# Reading a nanobody interface on the S23 ribosomal protein

The starting design is a 123-residue nanobody (VHH) that sits with all three CDR loops against a mostly helical surface of the S23 ribosomal protein. All structures and outcomes here are computed rather than measured, with each effect judged by comparing predicted interfaces.

Target sequence: MADVIRNYRDLKVWQAAMALAEAVYKASDSFPNSEIYGLTSQMRRASVSIASNIAEGFGRDSNGVFVQFLRVAQGSLKELETQILLACRVGVCPTENETELLRRCEEIGKMLRSLIRAVQAKQSSE

Starting nanobody: EVQLVESGGGLVQPGRSLTLSCAASGFDFEDYYMGWYRQAPGKQRELVAAIFSGTIEYADSVKGRFTISRDNAKNSIYLQMNSLRPEDTALYYCAKFVWLAPSSRTEPLNVYWGQGTQVTVSS

Modelled complex:
């Protein structure tokens, strides 16, 4: 008999979002001090928000509410992607770090899209 | 419309190899787990292998003998089956699904099945 997922920490998408946040902290640790209250702070906040919203939505035990939080996570993911791209354009983030961070964002984006579609299909069937 | 077309099944002798292919269309291929299930006569359908991005899962009974691979450019997955045994005889299905916490103990969501391709291992 298959186990029921009872802890958001078992979710693959949450684990990937936590790993992305760790990578953002490591990459931004080398940013100039002039960015402490700029891109460093903004990117770290956006990255933490992705994992936080996945976890909060899962804890609500409502499919409709879960989708709402997953959509917020999608928004935070796009915000972070924009900040990564900008950081590279302005010379704050090296190209190799940009490539790895965007790869992680793409993977999470795939998981969020298919998860939202799956949860919405269950919600529609009531 | 979602289509999964399996190929590569056949009759083979024990110890030999076979490669299964599955061509997918009608959905955003990269967003989903893809995998192979099999159903032997009188038995329940069981997951054999699954792949998503950098994550691969195998049933214990096939570890070390089977290899799943994925080509996103061709919207295809493959199952290389080596050292085939009579107990591998089954109808093999390509599948598309969402899998929140991959493990042998959790069920995937929204599984869509192909028509299957028969693999028969017999002397």
């Amino acid at each position: 008999m298959a186990d029921v997922i009872r802890n958001y920490r078992d979710l693959k998408v949450w684990q990937a979002a936590m790993a992305l946040a760790e990578a953002v902290y490591k990459a931004s640790d080398s940013f100039p001090n002039s960015e402490i209250y700029g891109l460093t702070s903004q990117m770290r906040r956006a990255s933490v928000s992705i994992a936080s919203n996945i976890a909060e939505g899962f804890g609500r035990d409502s499919n409709g509410v879960f989708v709402q939080f997953l959509r917020v996570a999608q928004g935070s993911l796009k915000e972070l992607e924009t900040q990564i791209l900008l950081a590279c354009r302005v010379g704050v983030c090296p190209t190799e770090n940009e490539t790895e961070l965007l790869r992680r964002c793409e993977e999470i984006g795939k998981m969020l899209r298919s998860l939202i579609r799956a949860v919405q299909a269950k919600q529609s069937s009531e | 419309e979602v289509q999964l077309v399996e190929s590569g099944g056949g009759l083979v002798q024990p110890g030999r190899s076979l490669t299964l292919s599955c061509a997918a269309s009608g959905f955003d291929f990269e967003d989903y787990y893809m995998g192979w299930y099999r159903q032997a006569p009188g038995k329940q359908r069981e997951l054999v292998a699954a792949i998503f991005s950098g994550t691969i899962e195998y049933a214990d009974s096939v570890k070390g003998r089977f290899t799943i691979s994925r080509d996103n450019a061709k919207n295809s997955i493959y199952l290389q089956m080596n050292s085939l045994r009579p107990e591998d005889t089954a109808l093999y299905y390509c599948a598309k699904f969402v899998w929140l916490a991959p493990s042998s103990r959790t069920e995937p969501l929204n599984v869509y099945w192909g028509q299957g391709t028969q693999v028969t291992v017999s002397s």

Numbering runs sequentially along each chain and follows no antibody scheme. In CDR1, binder Asp28, Glu30 and Asp31 form salt bridges with a basic stretch of target helix carrying Lys110, Arg113 and Arg117, while binder Tyr32 rests on target Ser114. In CDR2, Phe52 lies against target Lys110 and Met111. In CDR3, Leu100 nestles among target Ile5, Leu11 and Leu115, and its backbone hydrogen bonds to that of target Lys12.

Each step is made on the current lead, meaning the best design so far, and is compared with it.

## CDR1 and CDR3 against the helix and the target's N-terminal region

Step 1 combines Y32R and R105I, and the variant is predicted to bind far worse. In the current lead, binder Tyr32 touches target Ser114, and binder Arg105 makes a backbone hydrogen bond with target Asp3. The variant cannot be placed reliably, so its contacts are unknown. An arginine beside an already basic helix could be repelled, but the two substitutions cannot be judged separately.

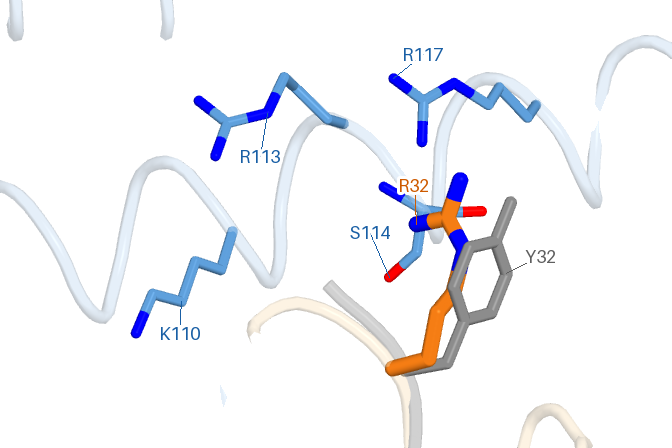
Y32R, with the variant overlaid on the earlier pose, near target Lys110, Arg113, Ser114 and Arg117 (old side chain gray, new one orange, target residues blue). Throughout, dashed lines are the polar contacts of just the one model drawn; the discussion ignores those that don't recur across predictions.

Step 2, A101R, is strongly disfavored by the calculation. Binder Ala101 fits against target Ile5 and Asp10, and with arginine no dependable complex emerges. Pairing with that aspartate looks attractive on paper, but the site may simply lack room for a long side chain.

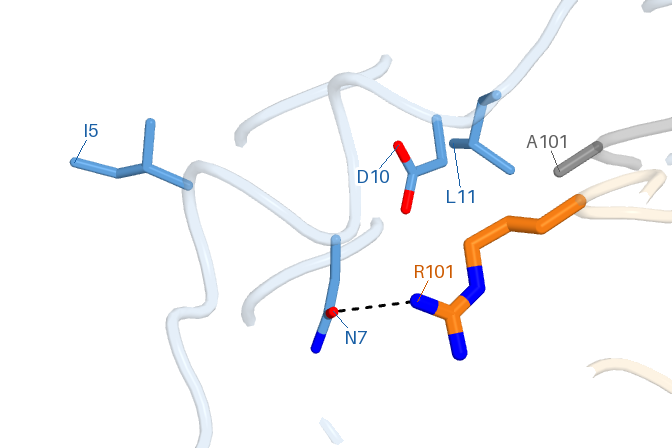
A101R beside target Ile5, Asn7, Asp10 and Leu11.

Step 3 makes N110D, which is expected to enhance affinity and is carried forward. Binder Asn110 lies against target Ala118, whereas the aspartate only grazes it, so direct contact does not explain the gain. A negative charge may suit a helix bearing target Arg117 and Lys122, although no new salt bridge appears.

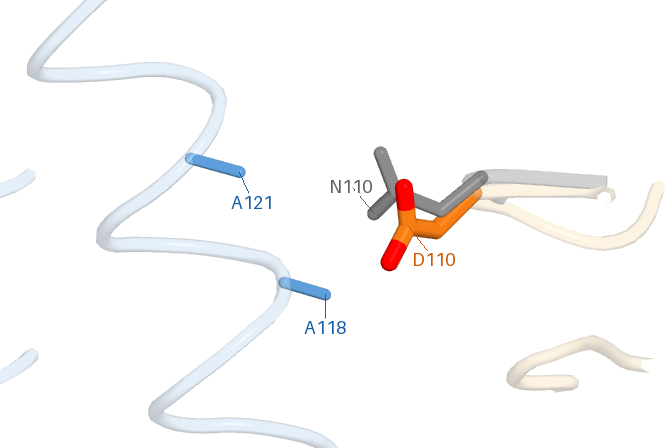
N110D with target Ala118 and Ala121.

With L100N in step 4, the modelled interaction gets much weaker. Binder Leu100 occupies the hydrophobic patch of target Ile5, Leu11 and Leu115, and the variant has no convincing binding mode. Asparagine is similar in size, but its amide would probably give up water without finding polar partners there.

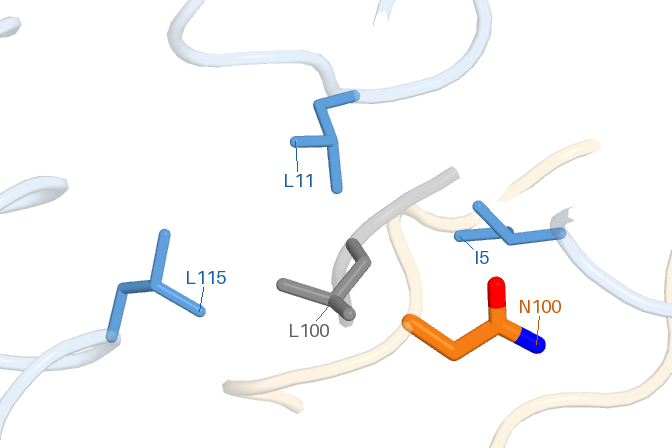
L100N among target Ile5, Leu11 and Leu115.

Step 5 pairs Y32S with E107D and is predicted to weaken binding sharply. Beforehand, binder Tyr32 contacts target Ser114 and binder Glu107 contacts target Ala2; afterwards, the nanobody's position is uncertain. Both side chains get shorter, so either or both could lose their reach.

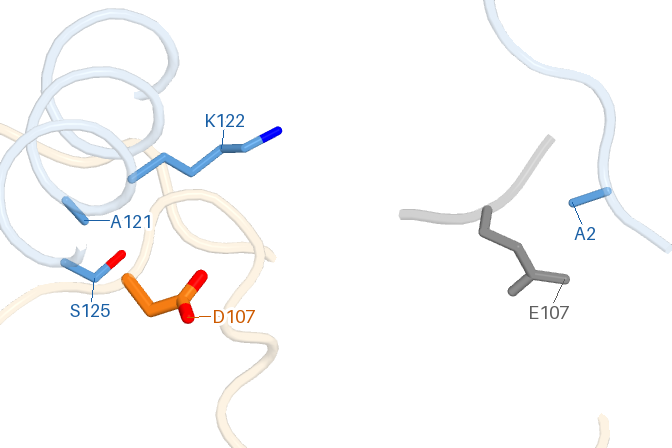
Binder E107D, overlaid on the earlier pose, with target Ala2, Ala121, Lys122 and Ser125.

## The CDR1 tyrosines

Step 6, Y33I, is expected to reduce affinity greatly. Binder Tyr33 only brushes target Lys12 at this stage, yet isoleucine leaves no reliably placed complex. So light a contact does not account for the loss. Perhaps the ring supports neighboring loops in a way that a beta-branched side chain cannot.

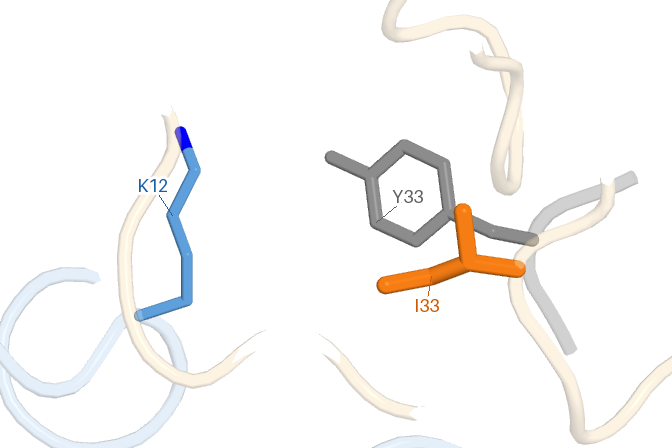
Y33I next to target Lys12.

Step 7 tries Y32W, and this variant is predicted to bind worse. Tryptophan keeps the contact with target Ser114 and adds one with Arg117, while binder Leu109 and Asp110 settle against target Ala118. However, binder Asp31 loses its salt bridge to target Arg117, and binder Glu30 and Ala101 lose their packing against target Lys110 and Ile5, respectively. The larger ring seems to gain contact at its neighbors' expense.

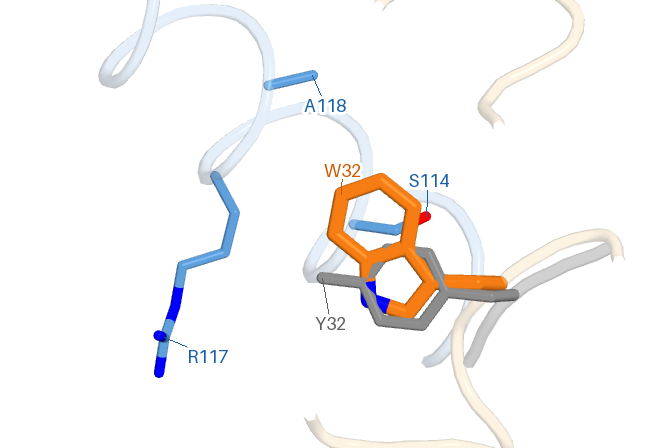
Y32W with target Ser114, Arg117 and Ala118.

Step 8 puts Y32L at the same position, and the calculation disfavors it heavily. Where tyrosine rests on target Ser114, leucine yields no trustworthy arrangement. Of the replacements tried here, only tryptophan retains a well-defined complex. That suggests a flat aromatic face suits this part of the helix, with tyrosine the better size.

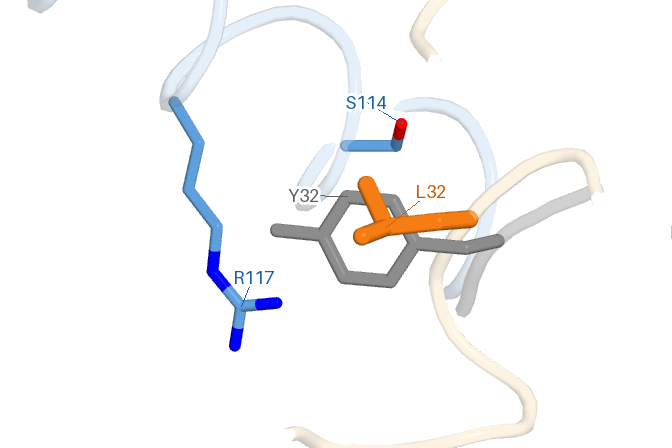
Y32L facing target Ser114 and Arg117.

## CDR2 and the middle of CDR3

Step 9 introduces T55N and P102V together; the modelled interaction gets stronger, and both join the current lead. Binder Thr55 has only a marginal contact with target Lys12 by now, whereas Asn55 hydrogen bonds to target Glu107. Binder Val102 keeps proline's contact with target Lys12 and adds a backbone-to-backbone hydrogen bond with target Asp10, plausibly because valine has the amide hydrogen that proline lacks.

The surroundings shift too. Binder Asp28, Val98 and Trp99 gain packing against target Arg117, Leu115 and Lys12, respectively. Binder Glu30 and Ser53 lose theirs against target Lys110 and Glu107, and the backbone bond from binder Arg105 to target Asp3 disappears. Neither substitution can take the credit alone.

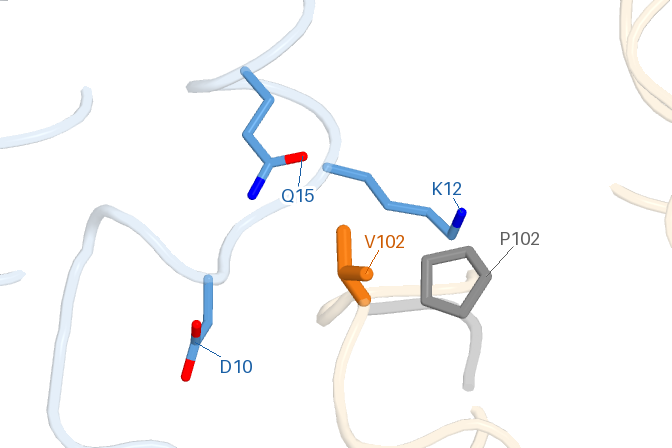
P102V near target Asp10, Lys12 and Gln15.

Step 10, L100I, leaves predicted binding essentially unchanged, so leucine stays. Isoleucine preserves the contacts with target Ile5 and Leu11 and the backbone bond to Lys12, although both it and binder Val98 lose their packing against target Leu115. Set beside the asparagine result, this suggests that hydrophobic character matters more here than exact branching.

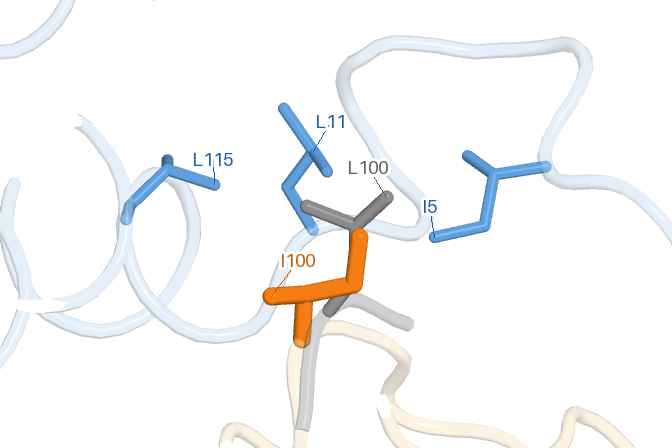
L100I among target Ile5, Leu11 and Leu115.

In step 11, S103R is predicted to weaken binding. Binder Ser103 hardly reaches target Asp10, while arginine forms a salt bridge with it, so the contacts alone would suggest the opposite result. The cost of desolvating and immobilizing a long, charged side chain may exceed what the bridge returns.

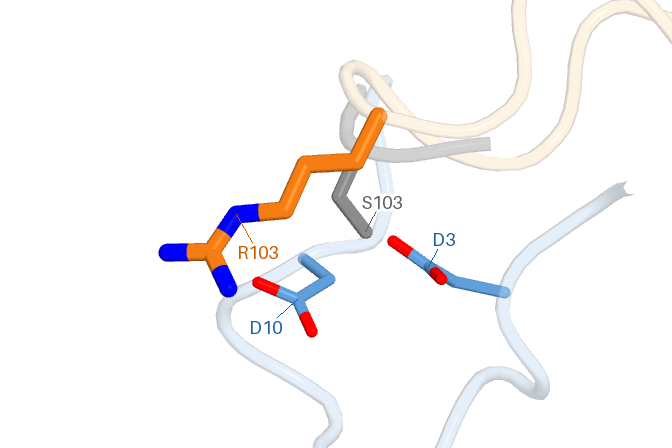
S103R with target Asp3 and Asp10.

Step 12 makes V102Y, which is expected to reduce affinity by a wide margin. Tyrosine still lies against target Lys12, but the backbone bond to target Asp10 is gone, as is the packing of binder Asp28 against target Arg117. The bulky ring probably keeps the two backbones from approaching closely.

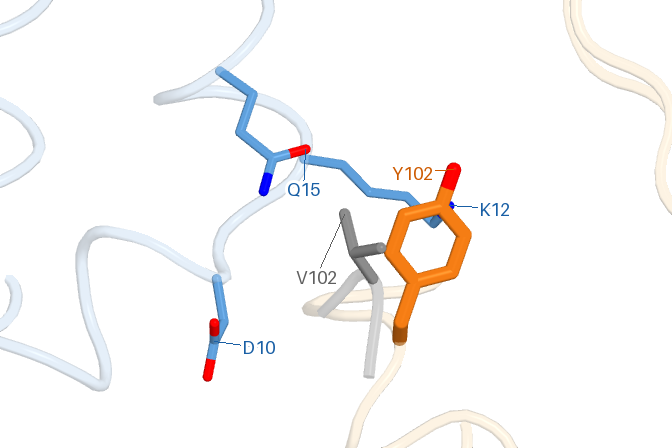
V102Y beside target Asp10, Lys12 and Gln15.

Step 13 combines D28Y and F52Q, and the modelled interaction gets far weaker. Binder Tyr28 still touches target Arg117 but cannot replace aspartate's salt bridge. Binder Gln52 only skims target Lys110 and Met111, which phenylalanine covers. A new hydrogen bond from binder Ser53 to target Lys110 does not compensate, nor do new packing and a salt bridge between binder Arg105 and target Asp3. A charge pair and a nonpolar contact go together, so their shares of the loss are unknown.

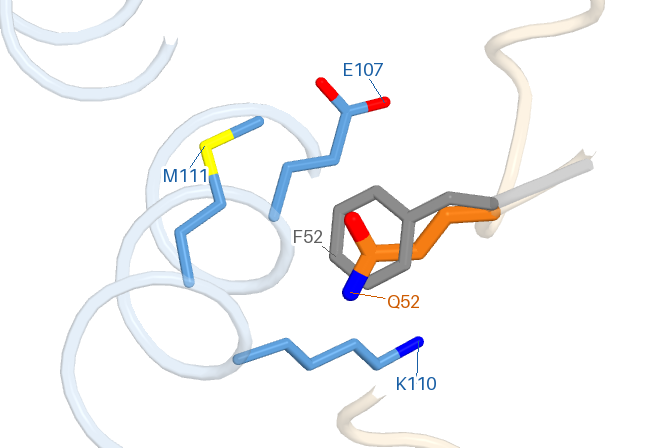
F52Q with target Glu107, Lys110 and Met111.

## The CDR3 flank and the CDR2 aromatic

Step 14, T106D, is favored by the calculation and enters the current lead. Neither threonine nor aspartate at binder position 106 makes a lasting target contact, and binder Asp28 loses packing against target Arg117 while keeping its salt bridge. The contacts do not explain the gain; longer-range electrostatics or a change in the loop's preferred shape might.

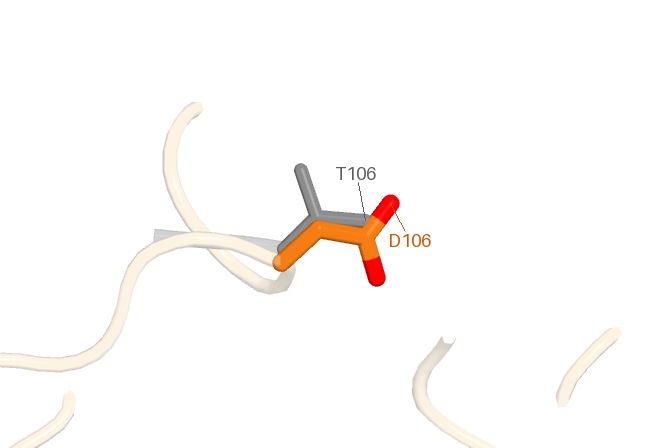
T106D, with no target residue close enough to be drawn.

Step 15 makes F52Y, and the variant is predicted to bind much worse. Binder Phe52 sits against target Lys110 and Met111, and adding one hydroxyl leaves no credible placement for the nanobody. The site may have neither the space nor a hydrogen-bond partner for it. A preference for a nonpolar ring would also fit glutamine's poor contact there.

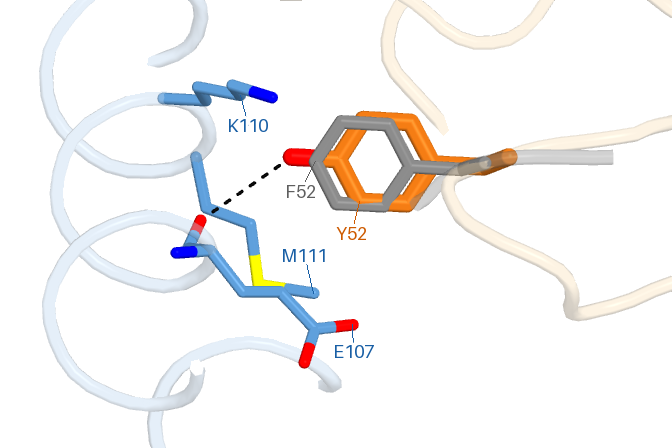
F52Y against target Glu107, Lys110 and Met111.

## The interface as a whole

The best design overall is the one from step 14, carrying N110D, T55N, P102V and T106D. It is predicted to bind far better than the starting nanobody, and its interface is modelled with confidence.

Final nanobody: EVQLVESGGGLVQPGRSLTLSCAASGFDFEDYYMGWYRQAPGKQRELVAAIFSGNIEYADSVKGRFTISRDNAKNSIYLQMNSLRPEDTALYYCAKFVWLAVSSRDEPLDVYWGQGTQVTVSS

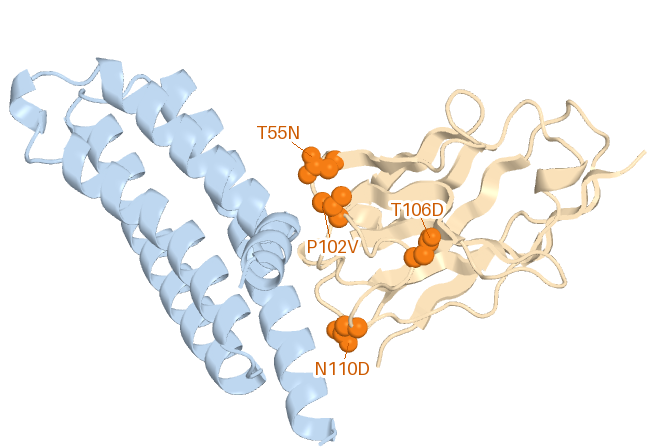
The whole final complex, with the target pale blue, the binder pale orange and the side chains that differ from the start as orange spheres.

Along the target's basic helix, the predictions favor acidic side chains accompanied by aromatic rings of the right size. Binder Asp28, Glu30 and Asp31 pair with the charges of target Lys110, Arg113 and Arg117. Tyrosine is preferred at binder position 32, over target Ser114, and phenylalanine at 52, over target Lys110 and Met111. Aspartates at binder positions 106 and 110 are also favored, though neither forms a salt bridge with the target.

Around target Asp10, Leu11 and Lys12, the predictions favor a close approach by CDR3. That means a branched hydrophobic residue at binder position 100 and compact neighbors such as Ala101, Val102 and Ser103, the last two of which hydrogen bond to target Asp10 in the final model. Binder Tyr33, which ends up against target Lys12, is worth preserving. Binder Asn55 reaches target Glu107, but its predicted benefit is established only together with Val102.

The calculations argue against large side chains at binder positions 101 to 103, added polarity at 52 or 100, and aliphatic replacements for the CDR1 tyrosines. An extra contact or salt bridge is not enough to justify a substitution on this target, since designs that gain one can still be predicted to bind worse.